Researcher: How does the starting antibody Fv sit on its target, a rhodanese domain-containing protein from mosquitoes (Culicidae)?

Target: MSIATYEEVLDLPNHPEKLLIDVRGVDEVASTGAIPTAINIPLPTVERALQLPADEFKAKYGRDKPTPETEVIFSCKLGGRAQTATNTALGLGFTNAKNYKGSWTEWAAKQGK

Starting design: VH: QVQLQESGPGLVKPSETLSLTCTVSGFSISRYFWHWVRQAPGKGLEWLGVIYDDGDTYYNTPFTSRLTISVDTSKNQFSLKLSSVTAADTAVYYCARLYGDALDHWGQGTLVTVSS VL: EIVLTQSPDFQSVTPKEKVTITCRASQSVGSYLHWYQQKPDQSPKLLIKHASTLASGIPSRFSGSGSGTDFTLTINSLEAEDAATYYCQQSYSSPRTFGQGTKLEIK

This is the structural model for those sequences.
Amino acid sequence: MSIATYEEVLDLPNHPEKLLIDVRGVDEVASTGAIPTAINIPLPTVERALQLPADEFKAKYGRDKPTPETEVIFSCKLGGRAQTATNTALGLGFTNAKNYKGSWTEWAAKQGK
Amino acid sequence: QVQLQESGPGLVKPSETLSLTCTVSGFSISRYFWHWVRQAPGKGLEWLGVIYDDGDTYYNTPFTSRLTISVDTSKNQFSLKLSSVTAADTAVYYCARLYGDALDHWGQGTLVTVSS
Amino acid sequence: EIVLTQSPDFQSVTPKEKVTITCRASQSVGSYLHWYQQKPDQSPKLLIKHASTLASGIPSRFSGSGSGTDFTLTINSLEAEDAATYYCQQSYSSPRTFGQGTKLEIK
Repeated sequence: MSIATYEEVLDLPNHPEKLLIDVRGVDEVASTGAIPTAINIPLPTVERALQLPADEFKAKYGRDKPTPETEVIFSCKLGGRAQTATNTALGLGFTNAKNYKGSWTEWAAKQGK
Repeated sequence: QVQLQESGPGLVKPSETLSLTCTVSGFSISRYFWHWVRQAPGKGLEWLGVIYDDGDTYYNTPFTSRLTISVDTSKNQFSLKLSSVTAADTAVYYCARLYGDALDHWGQGTLVTVSS
Repeated sequence: EIVLTQSPDFQSVTPKEKVTITCRASQSVGSYLHWYQQKPDQSPKLLIKHASTLASGIPSRFSGSGSGTDFTLTINSLEAEDAATYYCQQSYSSPRTFGQGTKLEIK
């Protein structure tokens, strides 16, 4: 199953081994803020990012590059772009990729933003 | 089905430029990272460099002044030029596709001999 | 630059034996270590990616293990067709590097 819940995302600060990737555009994230622990990799660049050398990924994004076993969770505004990113990651061999389907819209609502 | 085929002259004179082309079939060249690797006779594999999907490149340190990797998307090809060659550049040259962090498809290789 | 050192350089082996090849990295590469097989006069072929994941179409007699700096390729019941040179390769950092190779010959 490839869906992450609000509760799983809320708990991410307690799970440094998991990775949340916000695939919205840079301007979108700048205007709203980000979900805690998220790194921003806009959707058009996700496929390249997941294929970079691990040290280059860490230098660019500040987090360890995920391994095939890493639980990688994608978010966007409404879940659509995040599903595309999830499918891309699955095709690259990241078998624990998930879509936070509620994405920023759900997060913001539940956080009172 | 991805298939890769190297082509180019098998003999190059010292101080000249070695030039090879990798023709990719079965897949669009613009979607992946493309590598060149070589193997001197009786020796191991030596990584030369990569061209990324956006055309940016990274070359192995000994080759940074002599190596150019480029892509021609209209022909679904990428190329290697190695300038100022010496006998030490005699090798079988392979092109390869990077997918999922590993080189999962390789060309058959082409021997290039640098000799007077 | 990350140096990969394989052991042994050469091994003469008997069919059906278990064969173990090691690869040691000069610094941690996490799980970004891959194994290739190169039969005489052929291109390298991907065997194992990310230390332990078998590539598509590779027989289950091949397996890999390890993380960090120490990695092992195992061939559980050697076949005559496994006579080849085996290379480890890291994708942790650029330049990507290969081990020096381990040549297996069948008695």

Modeller: The structures and binding effects here are a model's predictions, presumably reasonable but not measured. Numbering is sequential along each chain.

VH covers a helical surface. Its Arg31, Asp54 and Asp101 form salt bridges with target Glu47, Arg48 and Lys65, respectively. VH Phe33 and Tyr52 lie against that arginine, while VH Tyr99 reaches target Gly91 and Leu92. VL Tyr92 meets target Ala54 and Asp55, and VL Tyr32 and His50 rest on the target loop around Lys65 and Pro68.

Researcher: What happens with VH D54S in CDR-H2 plus VH Y99L in CDR-H3?

Modeller: The pair is predicted to be tolerated, with no gain, so it is not kept. Serine loses the salt bridge to target Arg48. Leucine loses the hydrogen bond to the target's Gly91 backbone and only grazes Gln51 and Leu92. The contacts don't explain why these losses cost so little.

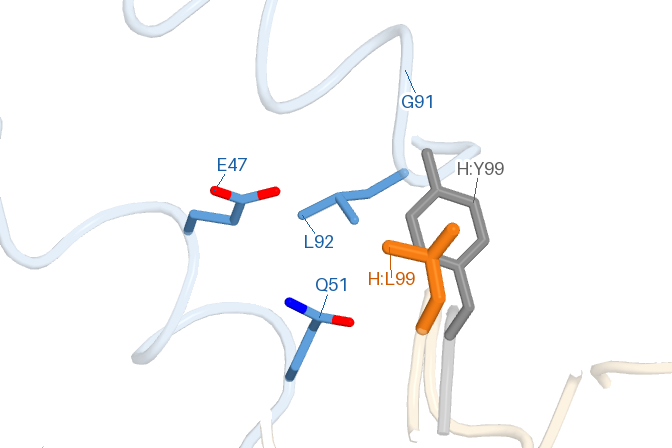
VH Y99L is shown with the old side chain gray, the new one orange, and target Glu47, Gln51, Gly91 and Leu92 blue. Each close-up shows one of several predicted models, with close polar atoms joined by dashes; the description keeps to bonds found in a majority of the models.

Researcher: And VL Y92F, in CDR-L3?

Modeller: This is also predicted to be tolerated, and the working design stays unchanged. Packing against target Asp55 goes, but the hydrogen bonds to Ala54 and Asp55 survive. They join backbone to backbone, which probably makes the hydroxyl dispensable.

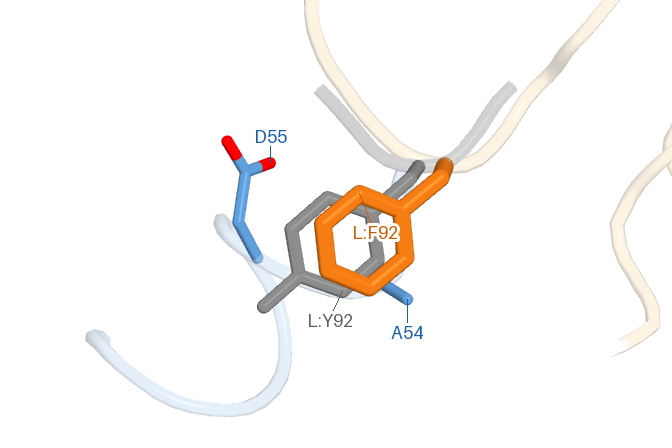
VL Y92F appears beside target Ala54 and Asp55.

Researcher: What about VL Y32F, in CDR-L1?

Modeller: That mutation is predicted to be advantageous and enters the working design. The ring still rests on target Ala54 and Lys65, though hydrogen bonds to the Lys65 and Pro66 backbone disappear. Perhaps those bonds do not repay the cost of stripping water from the hydroxyl.

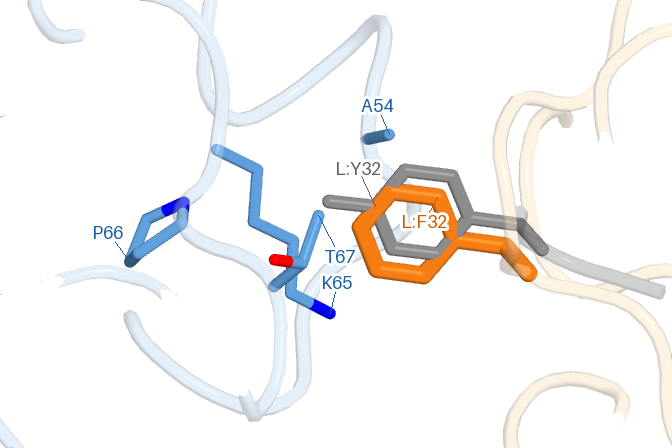
VL Y32F is drawn with target Ala54, Lys65, Pro66 and Thr67.

Researcher: How does VH D101G in CDR-H3 fare?

Modeller: It is predicted to be severely damaging and is dropped. Aspartate pairs with target Lys65, whereas the glycine variant cannot be placed reliably on the target. Losing the charge pair, loosening the loop, or both could be responsible.

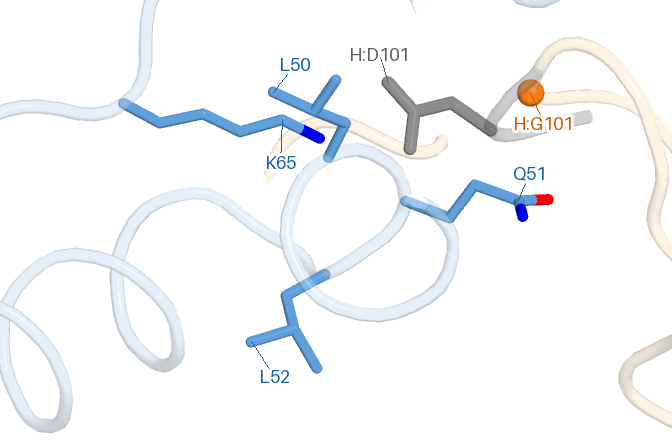
VH D101G is shown with target Leu50, Gln51, Leu52 and Lys65.

Researcher: And VH Y99E, in the same loop?

Modeller: Strongly damaging, by the prediction, so tyrosine stays. It lies against target Gly91 and Leu92, while glutamate leaves the binding arrangement uncertain. Since the earlier variant with leucine is tolerated, the likely trouble is a charge beside this nonpolar patch.

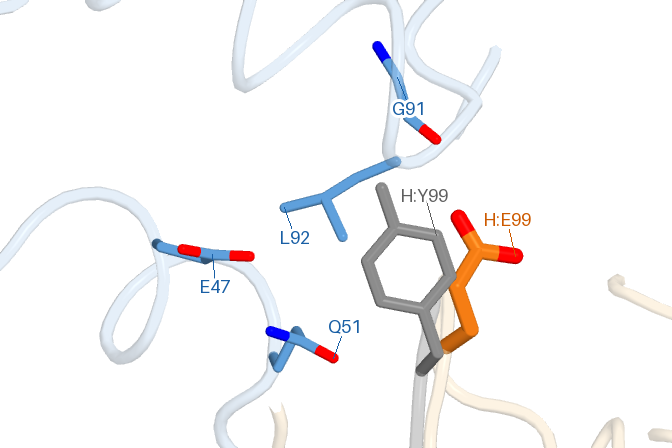
Target Glu47, Gln51, Gly91 and Leu92 accompany VH Y99E.

Researcher: What does VH D56L do in CDR-H2?

Modeller: It is predicted to be tolerated but is not adopted. In the working design, this aspartate forms a salt bridge with target Arg48; leucine makes no lasting contact. Other gains may compensate: VH Tyr52 packs against target Leu52, VH Asp54 against target Arg48, and VL Arg96 hydrogen-bonds to the target's Gln51 backbone.

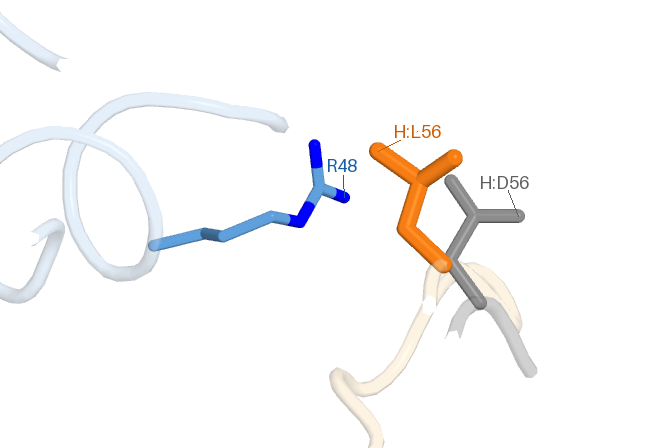
VH D56L appears with target Arg48.

Researcher: Suppose VH L98H in CDR-H3 comes with VL F32Q in CDR-L1?

Modeller: Together they are predicted to be very damaging, and neither is kept. Histidine hydrogen-bonds to the backbone of target Gln51, a residue leucine only brushes. Glutamine, however, gives up the ring's packing on target Ala54 and Lys65, and contacts shift elsewhere. Losing the ring is a plausible cause, but the variant doesn't separate the mutations.

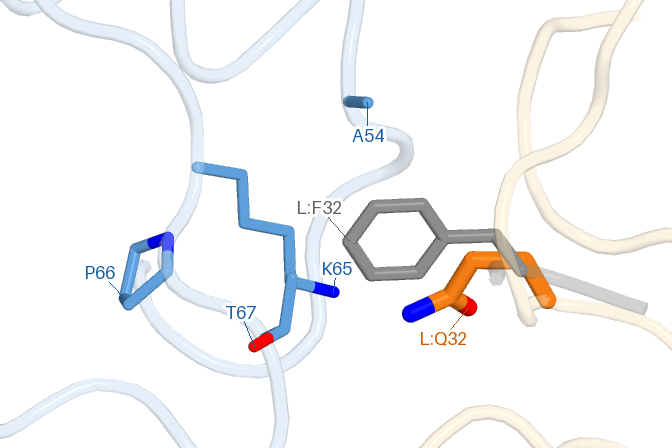
VL F32Q is drawn near target Ala54, Lys65, Pro66 and Thr67.

Researcher: What about VL T53K, in CDR-L2?

Modeller: This one is predicted to be advantageous and is carried forward. Threonine has no consistent partner, but the longer, positive lysine reaches target Glu69. That salt bridge probably explains the gain, perhaps helped by new packing of VH Leu98 on target Gln51 and VL Ser93 on target Asp55.

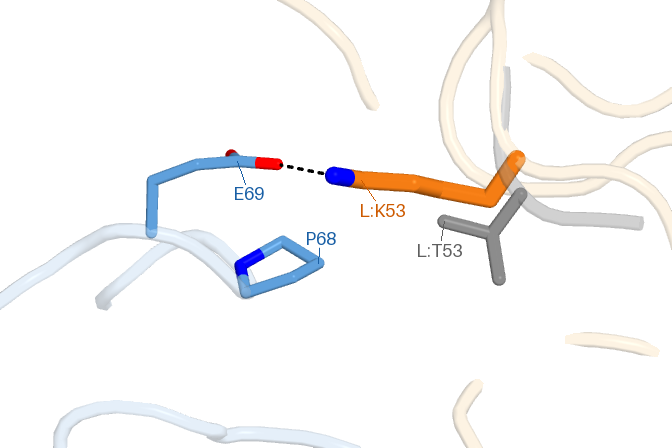
VL T53K is shown beside target Pro68 and Glu69.

Researcher: And VL S31I, in CDR-L1?

Modeller: Isoleucine is predicted to be advantageous and joins the working design. Where serine skims target Thr67, isoleucine packs against it, plausibly suiting threonine's methyl group. Meanwhile, VL Ser93 swaps packing for a hydrogen bond with target Asp55, and VH Leu98 loses its packing on target Gln51.

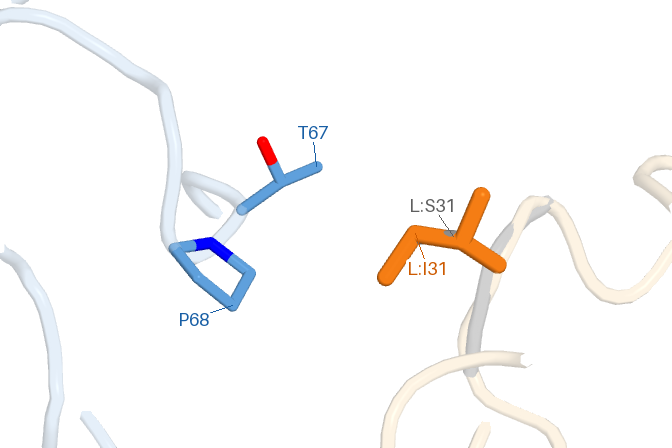
VL S31I appears with target Thr67 and Pro68.

Researcher: How does VH Y58K in CDR-H2 turn out?

Modeller: It is predicted to be tolerated, leaving the working design as it is. Lysine replaces a glancing contact with target Glu56 by a salt bridge. Exposed charge pairs compete with water, which may limit the benefit.

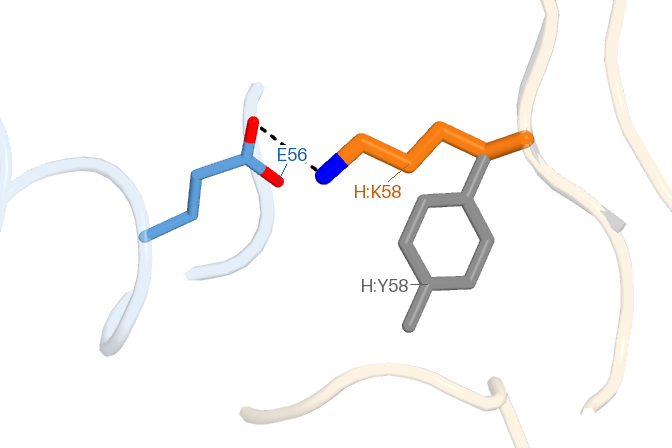
VH Y58K is drawn with target Glu56.

Researcher: And VH S30N, in CDR-H1?

Modeller: The prediction is neutral, so serine stays. Neither residue engages the target steadily, which probably explains the indifference.

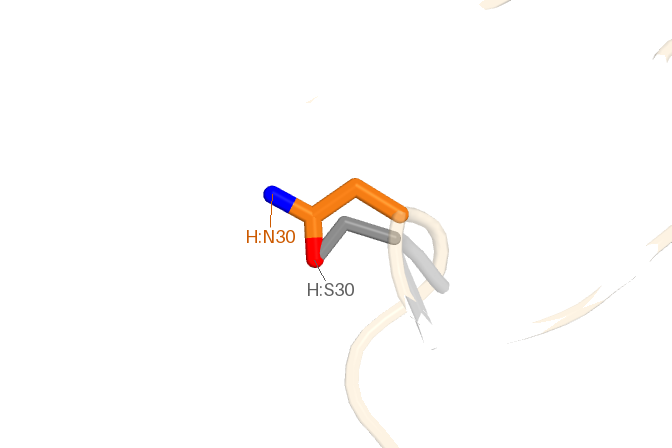
VH S30N is shown with no target residue close enough to draw.

Researcher: What does VH D53E do in CDR-H2?

Modeller: It is predicted to be tolerated and is not retained. Aspartate only brushes target Arg48 in the working design. Glutamate also reaches target Pro44, but its contacts remain faint, apparently too faint to matter.

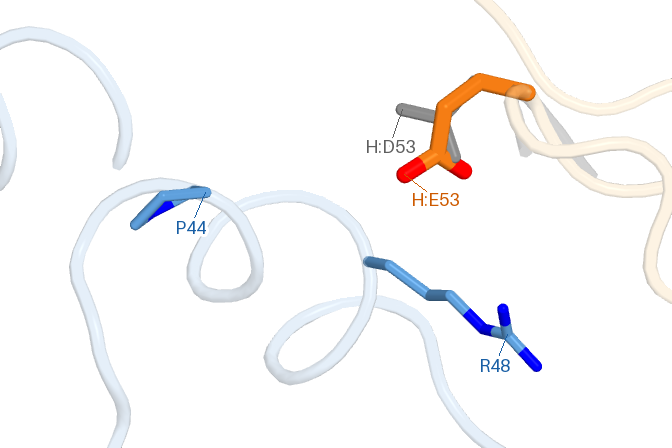
VH D53E appears near target Pro44 and Arg48.

Researcher: What about VH D53W there, with VL S93L in CDR-L3?

Modeller: The combination is predicted to be highly damaging and is discarded. Tryptophan finds no stable partner, leucine replaces the hydrogen bond to target Asp55 with packing, and VL Lys53 loses its bridge to target Glu69. Those polar losses may matter, though neither mutation can be blamed alone.

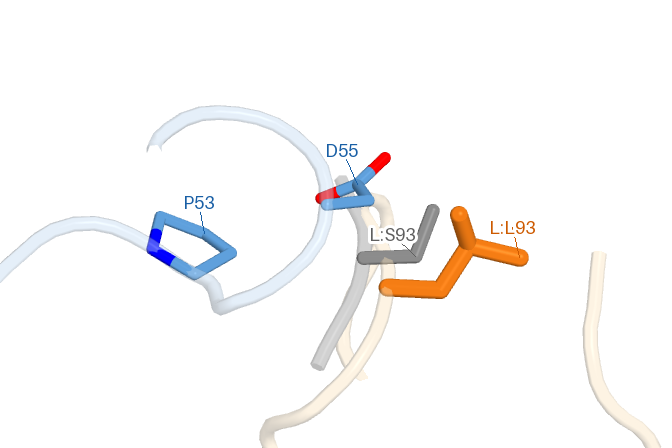
VL S93L is shown with target Pro53 and Asp55.

Researcher: And VH D54S by itself?

Modeller: Alone, it is predicted to be tolerated, and aspartate stays. VH positions 54 and 56 lose their salt bridges to target Arg48, but VH Asp53 gains one. The acidic residues of CDR-H2 seem able to cover for each other.

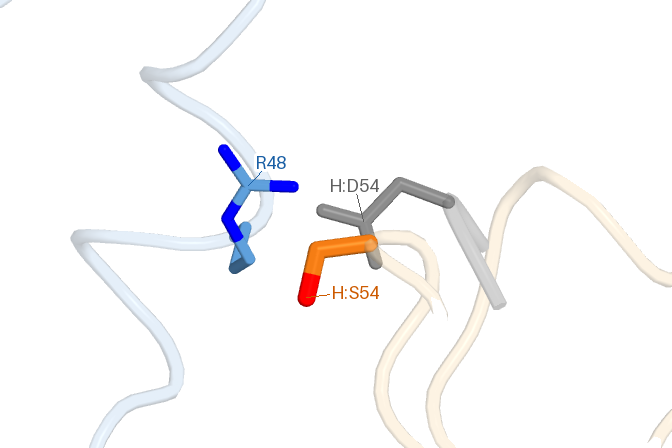
VH D54S is drawn beside target Arg48.

Researcher: How does VL I31N in CDR-L1 fare?

Modeller: Asparagine is predicted to be strongly damaging, so isoleucine remains. Both lie against target Thr67, so the contacts alone don't explain it. With serine also poorer than isoleucine, the position seems to prefer a nonpolar side chain.

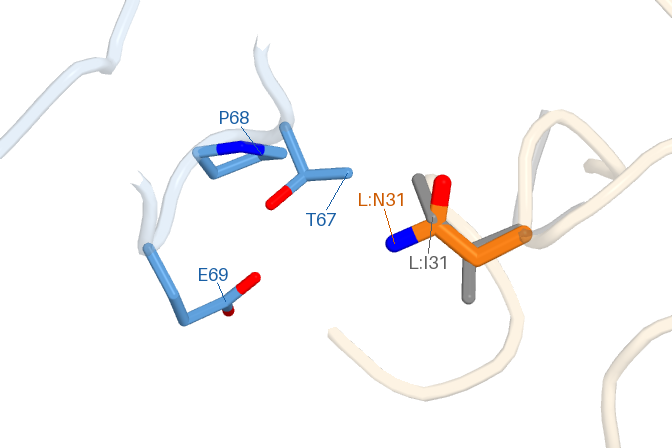
VL I31N appears with target Thr67, Pro68 and Glu69.

Researcher: What about VH Y52T, in CDR-H2?

Modeller: It is predicted to be severely damaging and is rejected. Tyrosine lies against target Arg48, and with threonine no dependable complex emerges. A short, branched side chain probably cannot replace the broad surface a ring offers arginine.

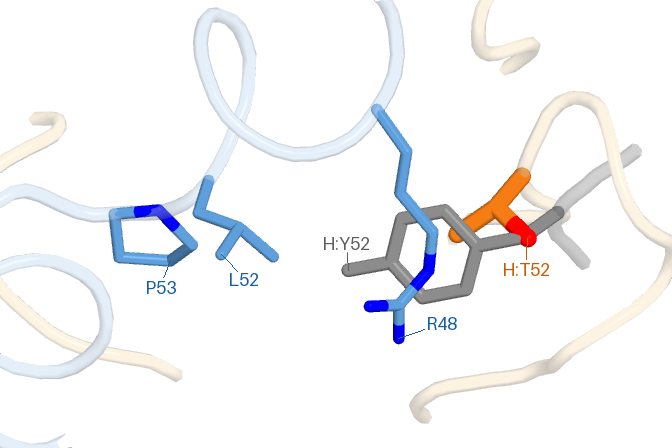
VH Y52T is shown with target Arg48, Leu52 and Pro53.

Researcher: And VH F33Q in CDR-H1, combined with VH Y58K in CDR-H2?

Modeller: The pair is predicted to be advantageous, and both are kept. Glutamine only grazes target Arg48 and Gln51, where phenylalanine packs. Lysine bridges to target Glu56, and VH Leu98 regains its packing on target Gln51. Since Y58K alone is neutral in the same working design, F33Q appears to contribute, either independently or together with lysine.

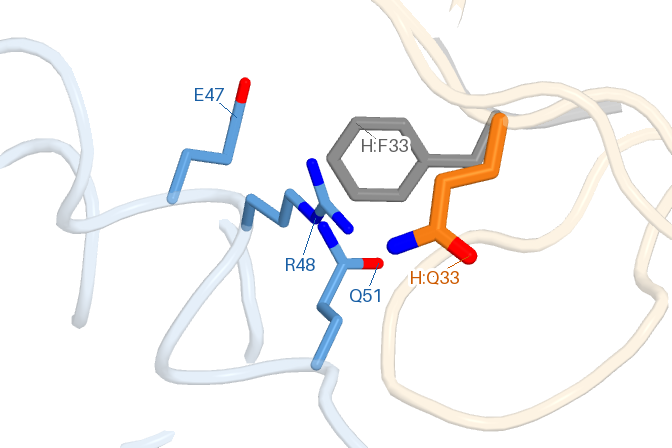
VH F33Q is drawn with target Glu47, Arg48 and Gln51.

Researcher: Which design comes out best overall?

Modeller: The one carrying VH F33Q and Y58K with VL S31I, Y32F and T53K. It is predicted to be far better than the start, with a confidently modelled interface.

Final design: VH: QVQLQESGPGLVKPSETLSLTCTVSGFSISRYQWHWVRQAPGKGLEWLGVIYDDGDTKYNTPFTSRLTISVDTSKNQFSLKLSSVTAADTAVYYCARLYGDALDHWGQGTLVTVSS VL: EIVLTQSPDFQSVTPKEKVTITCRASQSVGIFLHWYQQKPDQSPKLLIKHASKLASGIPSRFSGSGSGTDFTLTINSLEAEDAATYYCQQSYSSPRTFGQGTKLEIK

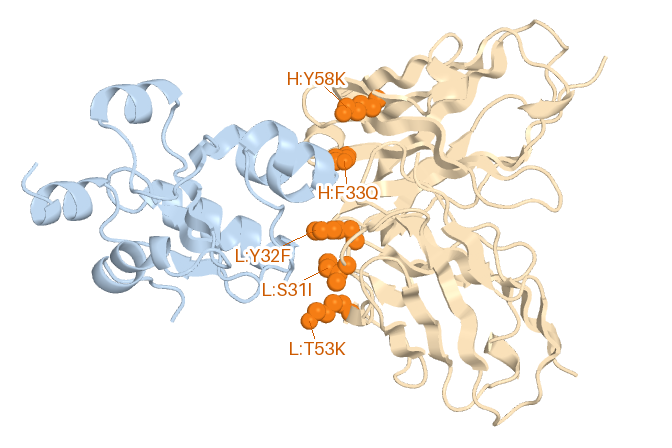
The whole final complex shows the target in pale blue, the binder in pale orange, and side chains that differ from the start as orange spheres.

Researcher: So what does this target want from a binder?

Modeller: The predictions favor matched charges around well-placed packing groups. In VH, that means aromatic Tyr52 and nearby acidic residues for target Arg48, Asp101 for target Lys65, and an uncharged, bulky residue at 99 beside target Leu92. VH Arg31 and Lys58 meet target Glu47 and Glu56, with Lys58 favored alongside VH Gln33.

In VL, they favor nonpolar Ile31 and Phe32 against target Thr67, Ala54 and Lys65, and positive Lys53 opposite target Glu69. VL position 92 hydrogen-bonds through its backbone and accepts either tyrosine or phenylalanine.

They argue against threonine at VH 52, glycine at VH 101, negative charge at VH 99 and polar residues at VL 31. VH L98H with VL F32Q, and VH D53W with VL S93L, are disfavored as pairs. An added hydrogen bond or salt bridge does not by itself ensure better predicted binding.